Interviewer: What is the starting design, and how does it sit on its target?

Designer: It is a nanobody against a YdhG-like domain-containing protein from the Terrabacteria group. The structures and affinities here are all computed, with no measurements behind them.

Interviewer: These are the sequences, each numbered straight through, without an antibody numbering scheme.

Target: MMAAPASVEEYLVALPERQRVALGMLRKTIKAAAPGVTEAISYGMPAFKLNGRFLVSYAAFRNHCSLFPASEAVREALGEELKPYFTGKGTIRFSADEPLPGALVKRIVQVRIEEIAARSRR

Starting nanobody: EVQLVESGGGLVQPGGSLRLSCAASGYTISSDIVGWYRQAPGKGREFVAAILDDGSTNYADSVKGRFTISRDNSKNTVYLQMNSLRAEDTAVYYCAALDLDEDGYEYWGQGTQVTVSS

Which parts meet?

Designer: The target's loop residue Tyr43 nestles among the binder's Ile33, Tyr37, Phe47, Ala50, Ala96, Leu98 and Glu106. CDR2 lies across target Phe61 and Phe68 and reaches Thr91 and Arg93. Acidic residues in CDR3 pair with target Arg53, Arg75 and Arg119.

Interviewer: Calling the best design so far the parent, what happens with the binder swaps Asp54Glu, Ala96Trp, Asp103Gln and Glu106Val?

Designer: Predicted affinity decreases sharply. Salt bridges to target Arg93 and Arg53 disappear, as does the hydrogen bond from position 106 to target Tyr43. Trp96 touches that tyrosine, but binder Ile33 and Ala50 lose it, suggesting crowding. No swap can be blamed alone.

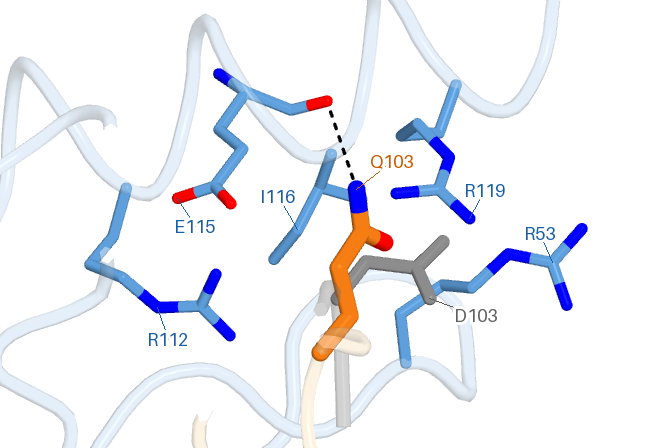
Asp103Gln near target Arg53, Glu115 and Arg119, with the old side chain gray, the new one orange and target residues blue. These views use one predicted model apiece and draw its polar contacts as dashes; the text follows the consensus of the predictions, so the two can differ.

Interviewer: What about Ser56Asp, in CDR2?

Designer: Predicted affinity increases. Like serine, aspartate rests against target Phe61 and hydrogen-bonds to His64, but it adds a salt bridge to Arg93. Gaining a charge pair while keeping the old contacts probably explains the benefit. This mutant becomes the parent.

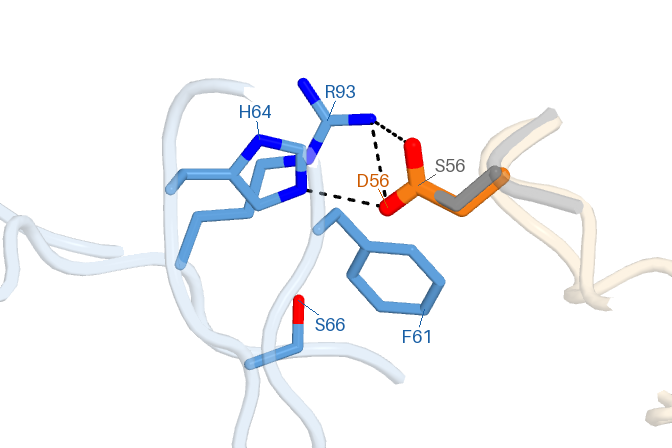
Ser56Asp with target Phe61, His64 and Arg93.

Interviewer: And Asp32Ala, in CDR1?

Designer: It is predicted to be tolerated, with no real gain. Neither side chain makes lasting contact with the target, so the charge seems dispensable. The parent stays.

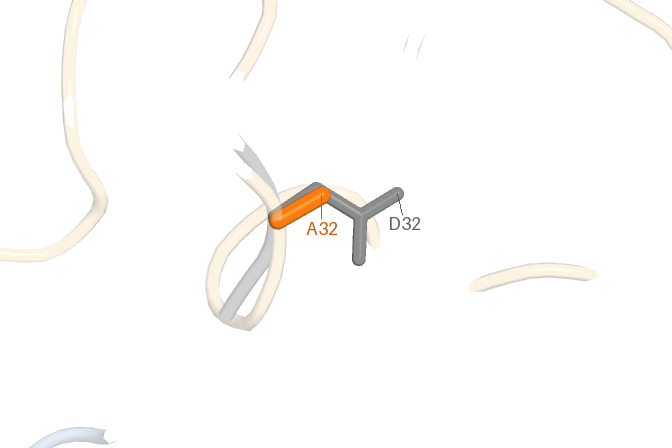
Asp32Ala, with no target residue near enough to draw.

Interviewer: How do Gly35Asp, Asn58Glu, Ala96Arg and Gly104Leu fare together?

Designer: They are predicted to be severely damaging, and no reliable binding arrangement emerges. In the parent, positions 35 and 96 adjoin target Tyr43, while Asn58 bonds to the backbone of that loop. Burying charges there could be costly, but that is conjecture.

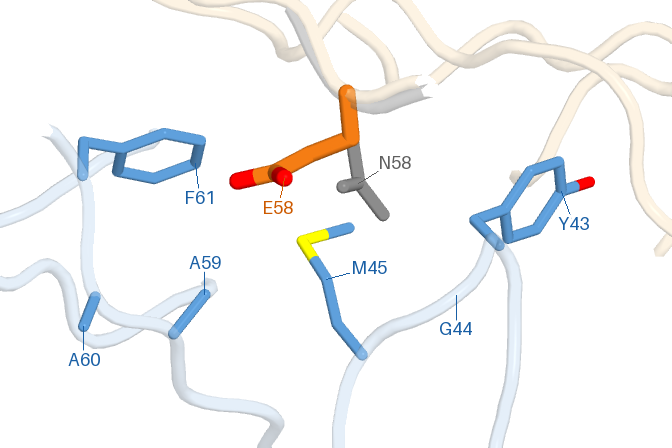
Asn58Glu laid onto the parent's pose, near target Tyr43, Gly44 and Met45.

Interviewer: What does Asp103Asn do in CDR3?

Designer: Predicted affinity is essentially unchanged. The neutral amide gives up the salt bridge to target Arg53, and binder Glu102 loses its bridge to Arg119. These pairs apparently contribute little, perhaps because water competes for them.

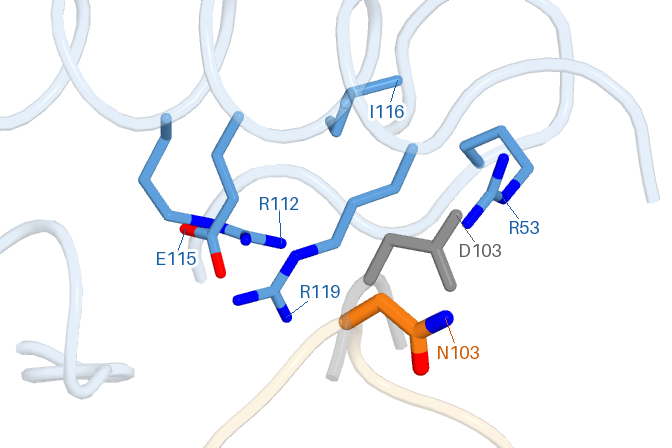
Asp103Asn with target Arg53, Glu115 and Arg119.

Interviewer: And Asp53Gln, in CDR2?

Designer: This swap is predicted to be tolerated, without improving on the parent. Glutamine keeps the hydrogen bond to target Thr91 and trades contact with Gly90 for contact with Lys89. A negative charge seems unnecessary here.

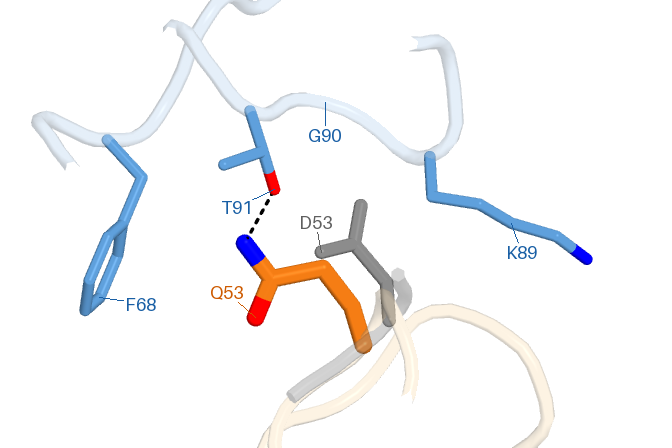
Asp53Gln with target Lys89, Gly90 and Thr91.

Interviewer: Suppose Asp53Gly, Leu98Thr, Asp101Ile and Glu102Asp come together?

Designer: Predicted affinity holds about level, so none is kept. Gly53 drops the hydrogen bonds to target Gly90 and Thr91, and Ile101 drops the bridge to Arg75. However, Thr98 adds hydrogen bonds to target Tyr43 while still touching Phe54, and Asp102 keeps the pairing with Arg119. Losses and gains may cancel.

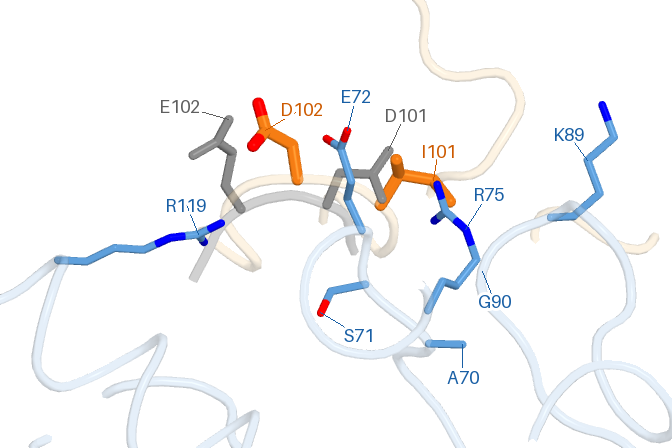
Asp101Ile and Glu102Asp near target Glu72, Arg75 and Arg119.

Interviewer: What about Asp54Glu by itself?

Designer: Predicted affinity decreases. Glutamate still touches target Thr91 and finds a hydrogen bond to Thr87, but loses the salt bridge to Arg93. The charge is the same, so the extra carbon probably puts it in the wrong place.

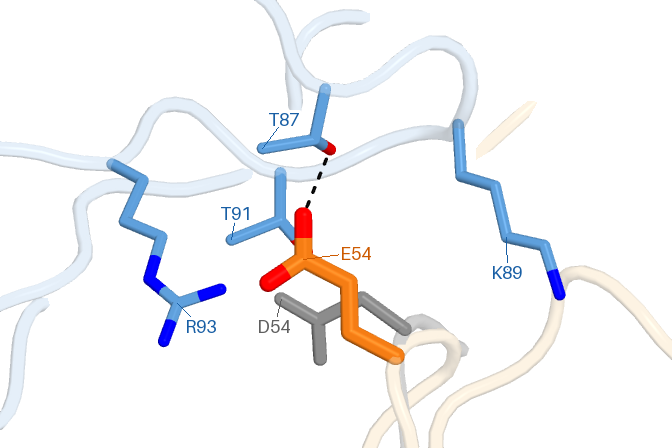
Asp54Glu with target Thr87, Thr91 and Arg93.

Interviewer: How about Ile33Met, Ala50Phe, Leu100Ala and Asp101Thr?

Designer: That combination is predicted to be very damaging. Met33 and Phe50 both reach target Met45, but binder Asn58 loses its bonds to the Tyr43 and Gly44 backbone. Ala100 no longer covers target Gly90, and Thr101 cannot bridge to Arg75. Crowding at one site and thinner packing at another are plausible, though inseparable, causes.

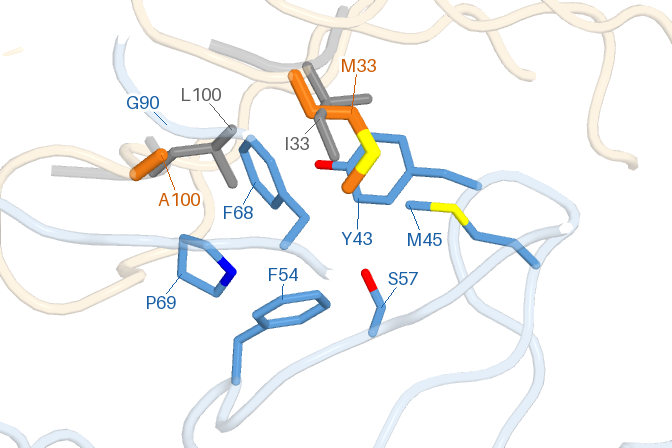
Leu100Ala and Ile33Met with target Tyr43, Met45, Phe68, Pro69 and Gly90.

Interviewer: And Gly35Leu, Thr57Val, Ala96Tyr and Leu98Pro?

Designer: Predicted affinity decreases steeply, and the complex cannot be modelled with confidence. The parent's Thr57 only grazes target Phe61, while the other positions border Tyr43. Larger residues may fill the tyrosine's space, and proline may distort CDR3, but there are no dependable contacts to check.

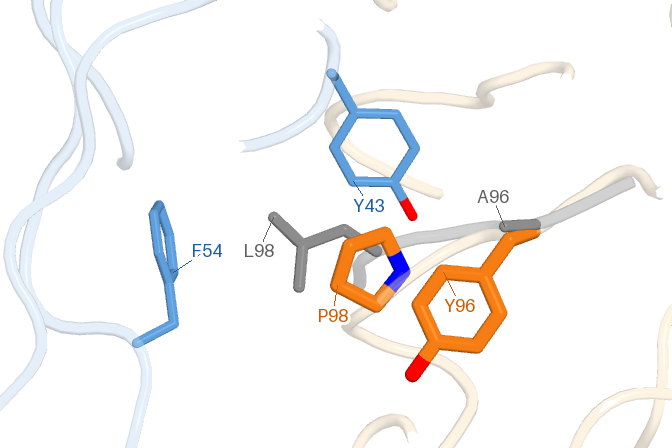
Leu98Pro and Ala96Tyr laid onto the parent's pose, beside target Tyr43 and Phe54.

Interviewer: What comes of Gly35Arg, Asp53Tyr, Asp56Ser and Leu100Tyr?

Designer: These are predicted to be highly damaging, again leaving the placement uncertain. The mutant removes the aspartate at 56 that pairs with target Arg93, and introduces bulk where the parent meets target Tyr43 and Gly90. Every mutant replacing binder Gly35 has fared badly, though always with other swaps present.

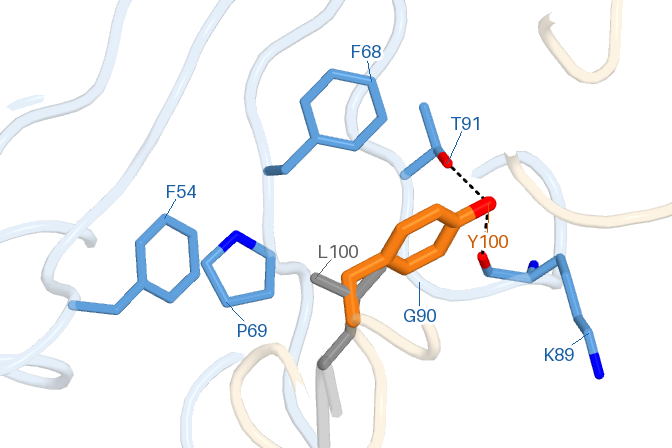
Leu100Tyr with target Phe68, Pro69 and Gly90.

Interviewer: What about Val34Phe, in CDR1?

Designer: It is predicted to be damaging. Both residues only brush target Tyr43, and although binder Asp101 loses its bridge to Arg75, the contacts offer no clear explanation. This position usually points into a nanobody's core, where a ring might disturb the loops.

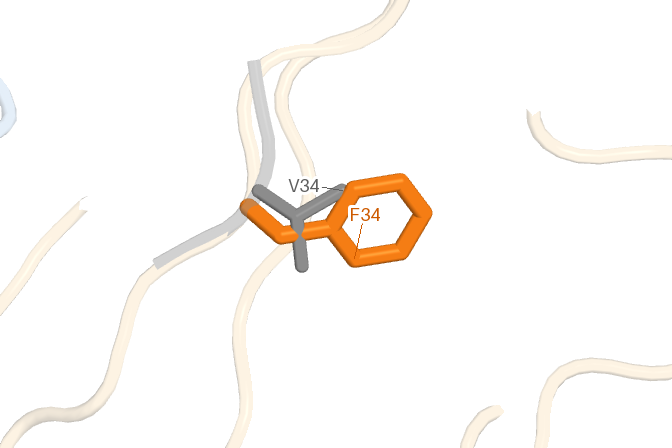
Val34Phe, with no target residue within drawing range.

Interviewer: And Asp54Gln?

Designer: Predicted affinity decreases. Glutamine lies against target Gly88, abandoning both Thr91 and the salt bridge to Arg93. Taken with the glutamate result, this suggests the site prefers a short acid that can meet the arginine.

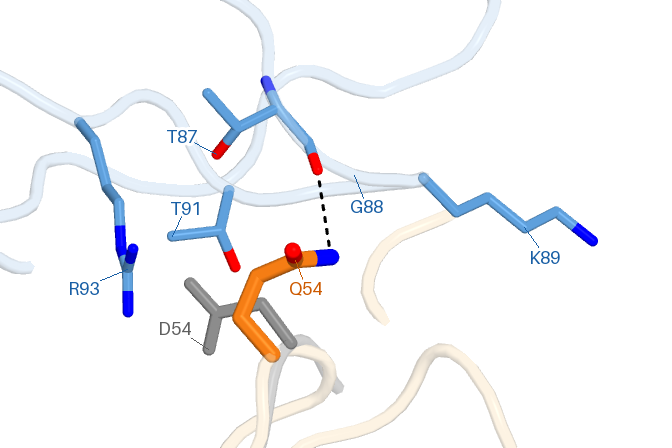
Asp54Gln with target Gly88, Thr91 and Arg93.

Interviewer: How do Ile33Leu, Asn58Ser, Asp101Val and Gly104Ile do?

Designer: Together they are predicted to be advantageous, and all carry forward into the new parent. Leu33 retains target Tyr43 and Phe68 and adds Met45. Where glycine made only glancing contact, Ile104 fits against target Phe54, Pro69, Ser71 and Arg112. Val101 exchanges the Arg75 bridge for contact with target Lys89 and a backbone hydrogen bond with Glu72. Binder Ser30 and Ser31 also engage Lys89, while Ser58 loses asparagine's hydrogen bonds. Better nonpolar packing may outweigh the lost polar contacts, but no swap earns individual credit.

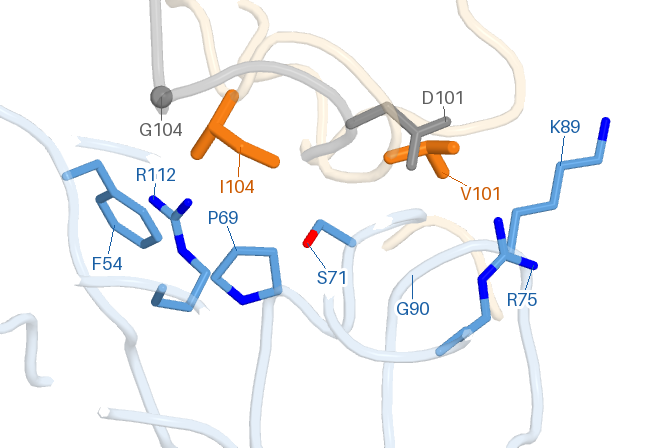
Asp101Val and Gly104Ile with target Phe54, Pro69, Arg75, Lys89 and Arg112.

Interviewer: From that parent, what does Val101Lys do?

Designer: It is predicted to be tolerated but no better, so valine stays. Lysine brings a like charge near target Arg75, yet the backbone bond with Glu72 survives. That bond needs no particular side chain, which may explain the latitude.

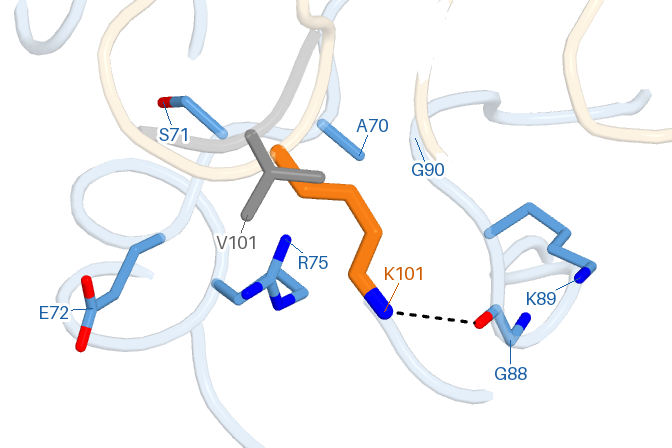
Val101Lys with target Glu72, Arg75 and Lys89.

Interviewer: And Leu33Trp?

Designer: Predicted affinity decreases dramatically, with no trustworthy docked structure. Leucine sits among target Tyr43, Met45 and Phe68, and tryptophan's double ring is probably too large for that space.

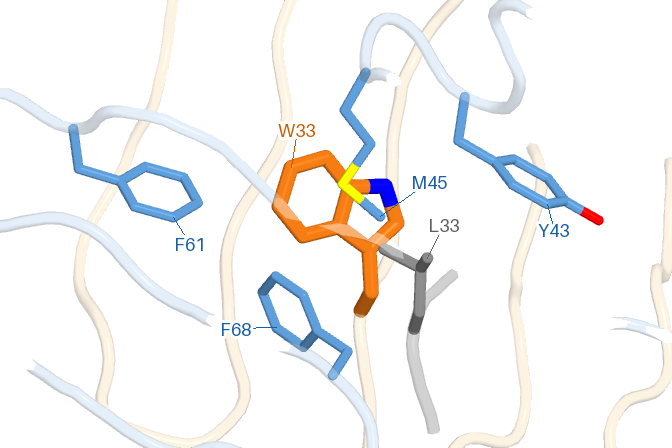
Leu33Trp with target Tyr43, Met45 and Phe68.

Interviewer: What about Leu100Asp, in CDR3?

Designer: The swap is predicted to be damaging. Leucine covers target Phe68, Pro69 and Gly90, whereas aspartate only skims the latter two, and binder Leu33 also loses Phe68. This nonpolar patch seems a poor home for a short, charged side chain.

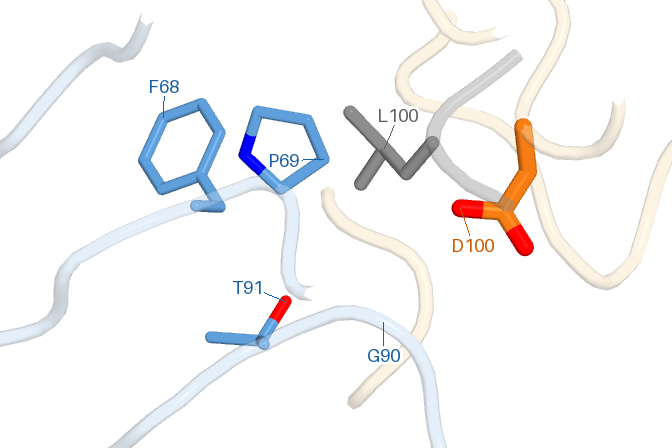
Leu100Asp with target Phe68, Pro69 and Gly90.

Interviewer: And Ser31Trp, in CDR1?

Designer: Predicted affinity decreases greatly. Serine touches target Lys89, but tryptophan finds no stable partner and the whole binder shifts. Its Leu33 and Phe47 come off target Tyr43, and Leu33 leaves Phe68 too. The ring may not fit in the parent's arrangement.

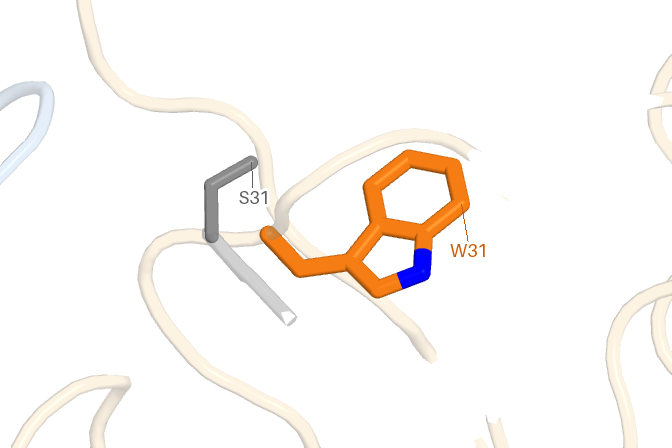
Ser31Trp with the old binder laid onto the new pose and no target residue near enough to draw.

Interviewer: Which design comes out best overall?

Designer: The one combining Ser56Asp with Ile33Leu, Asn58Ser, Asp101Val and Gly104Ile. Its predicted affinity exceeds the starting design's, and its interface is confidently modelled.

Final nanobody: EVQLVESGGGLVQPGGSLRLSCAASGYTISSDLVGWYRQAPGKGREFVAAILDDGDTSYADSVKGRFTISRDNSKNTVYLQMNSLRAEDTAVYYCAALDLVEDIYEYWGQGTQVTVSS

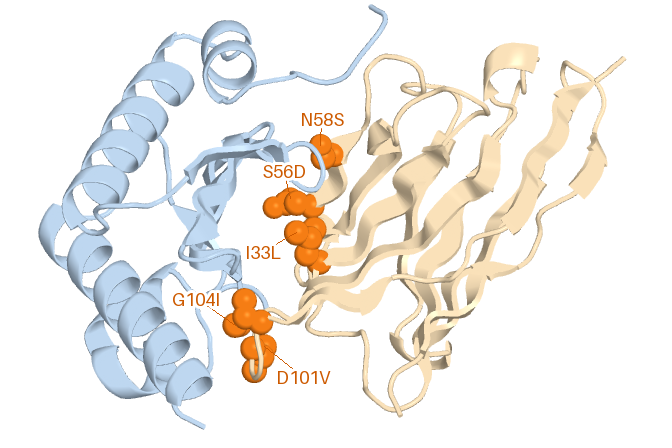
The final complex, with the target pale blue, the binder pale orange and side chains that differ from the start as orange spheres.

Interviewer: So what does this target want from a binder?

Designer: The predictions favor a snug pocket for target Tyr43, lined by binder Leu33, Tyr37, Phe47, Ala50, Ala96 and Leu98, with hydrogen bonds from Tyr37 and Glu106. They favor aspartates at binder positions 54 and 56, both facing target Arg93, and a nonpolar leucine at 100 over target Phe68 and Pro69. Isoleucine at 104, against target Phe54, belongs to the best combination but is untested alone. Binder positions 32, 53, 101 and 103 accept some variety.

They disfavor tryptophan at binder positions 31 and 33, phenylalanine at 34, longer side chains at 54 and aspartate at 100. Enlarging 35, 50 or 96 around the tyrosine pocket also looks risky, though that evidence comes only from combined swaps.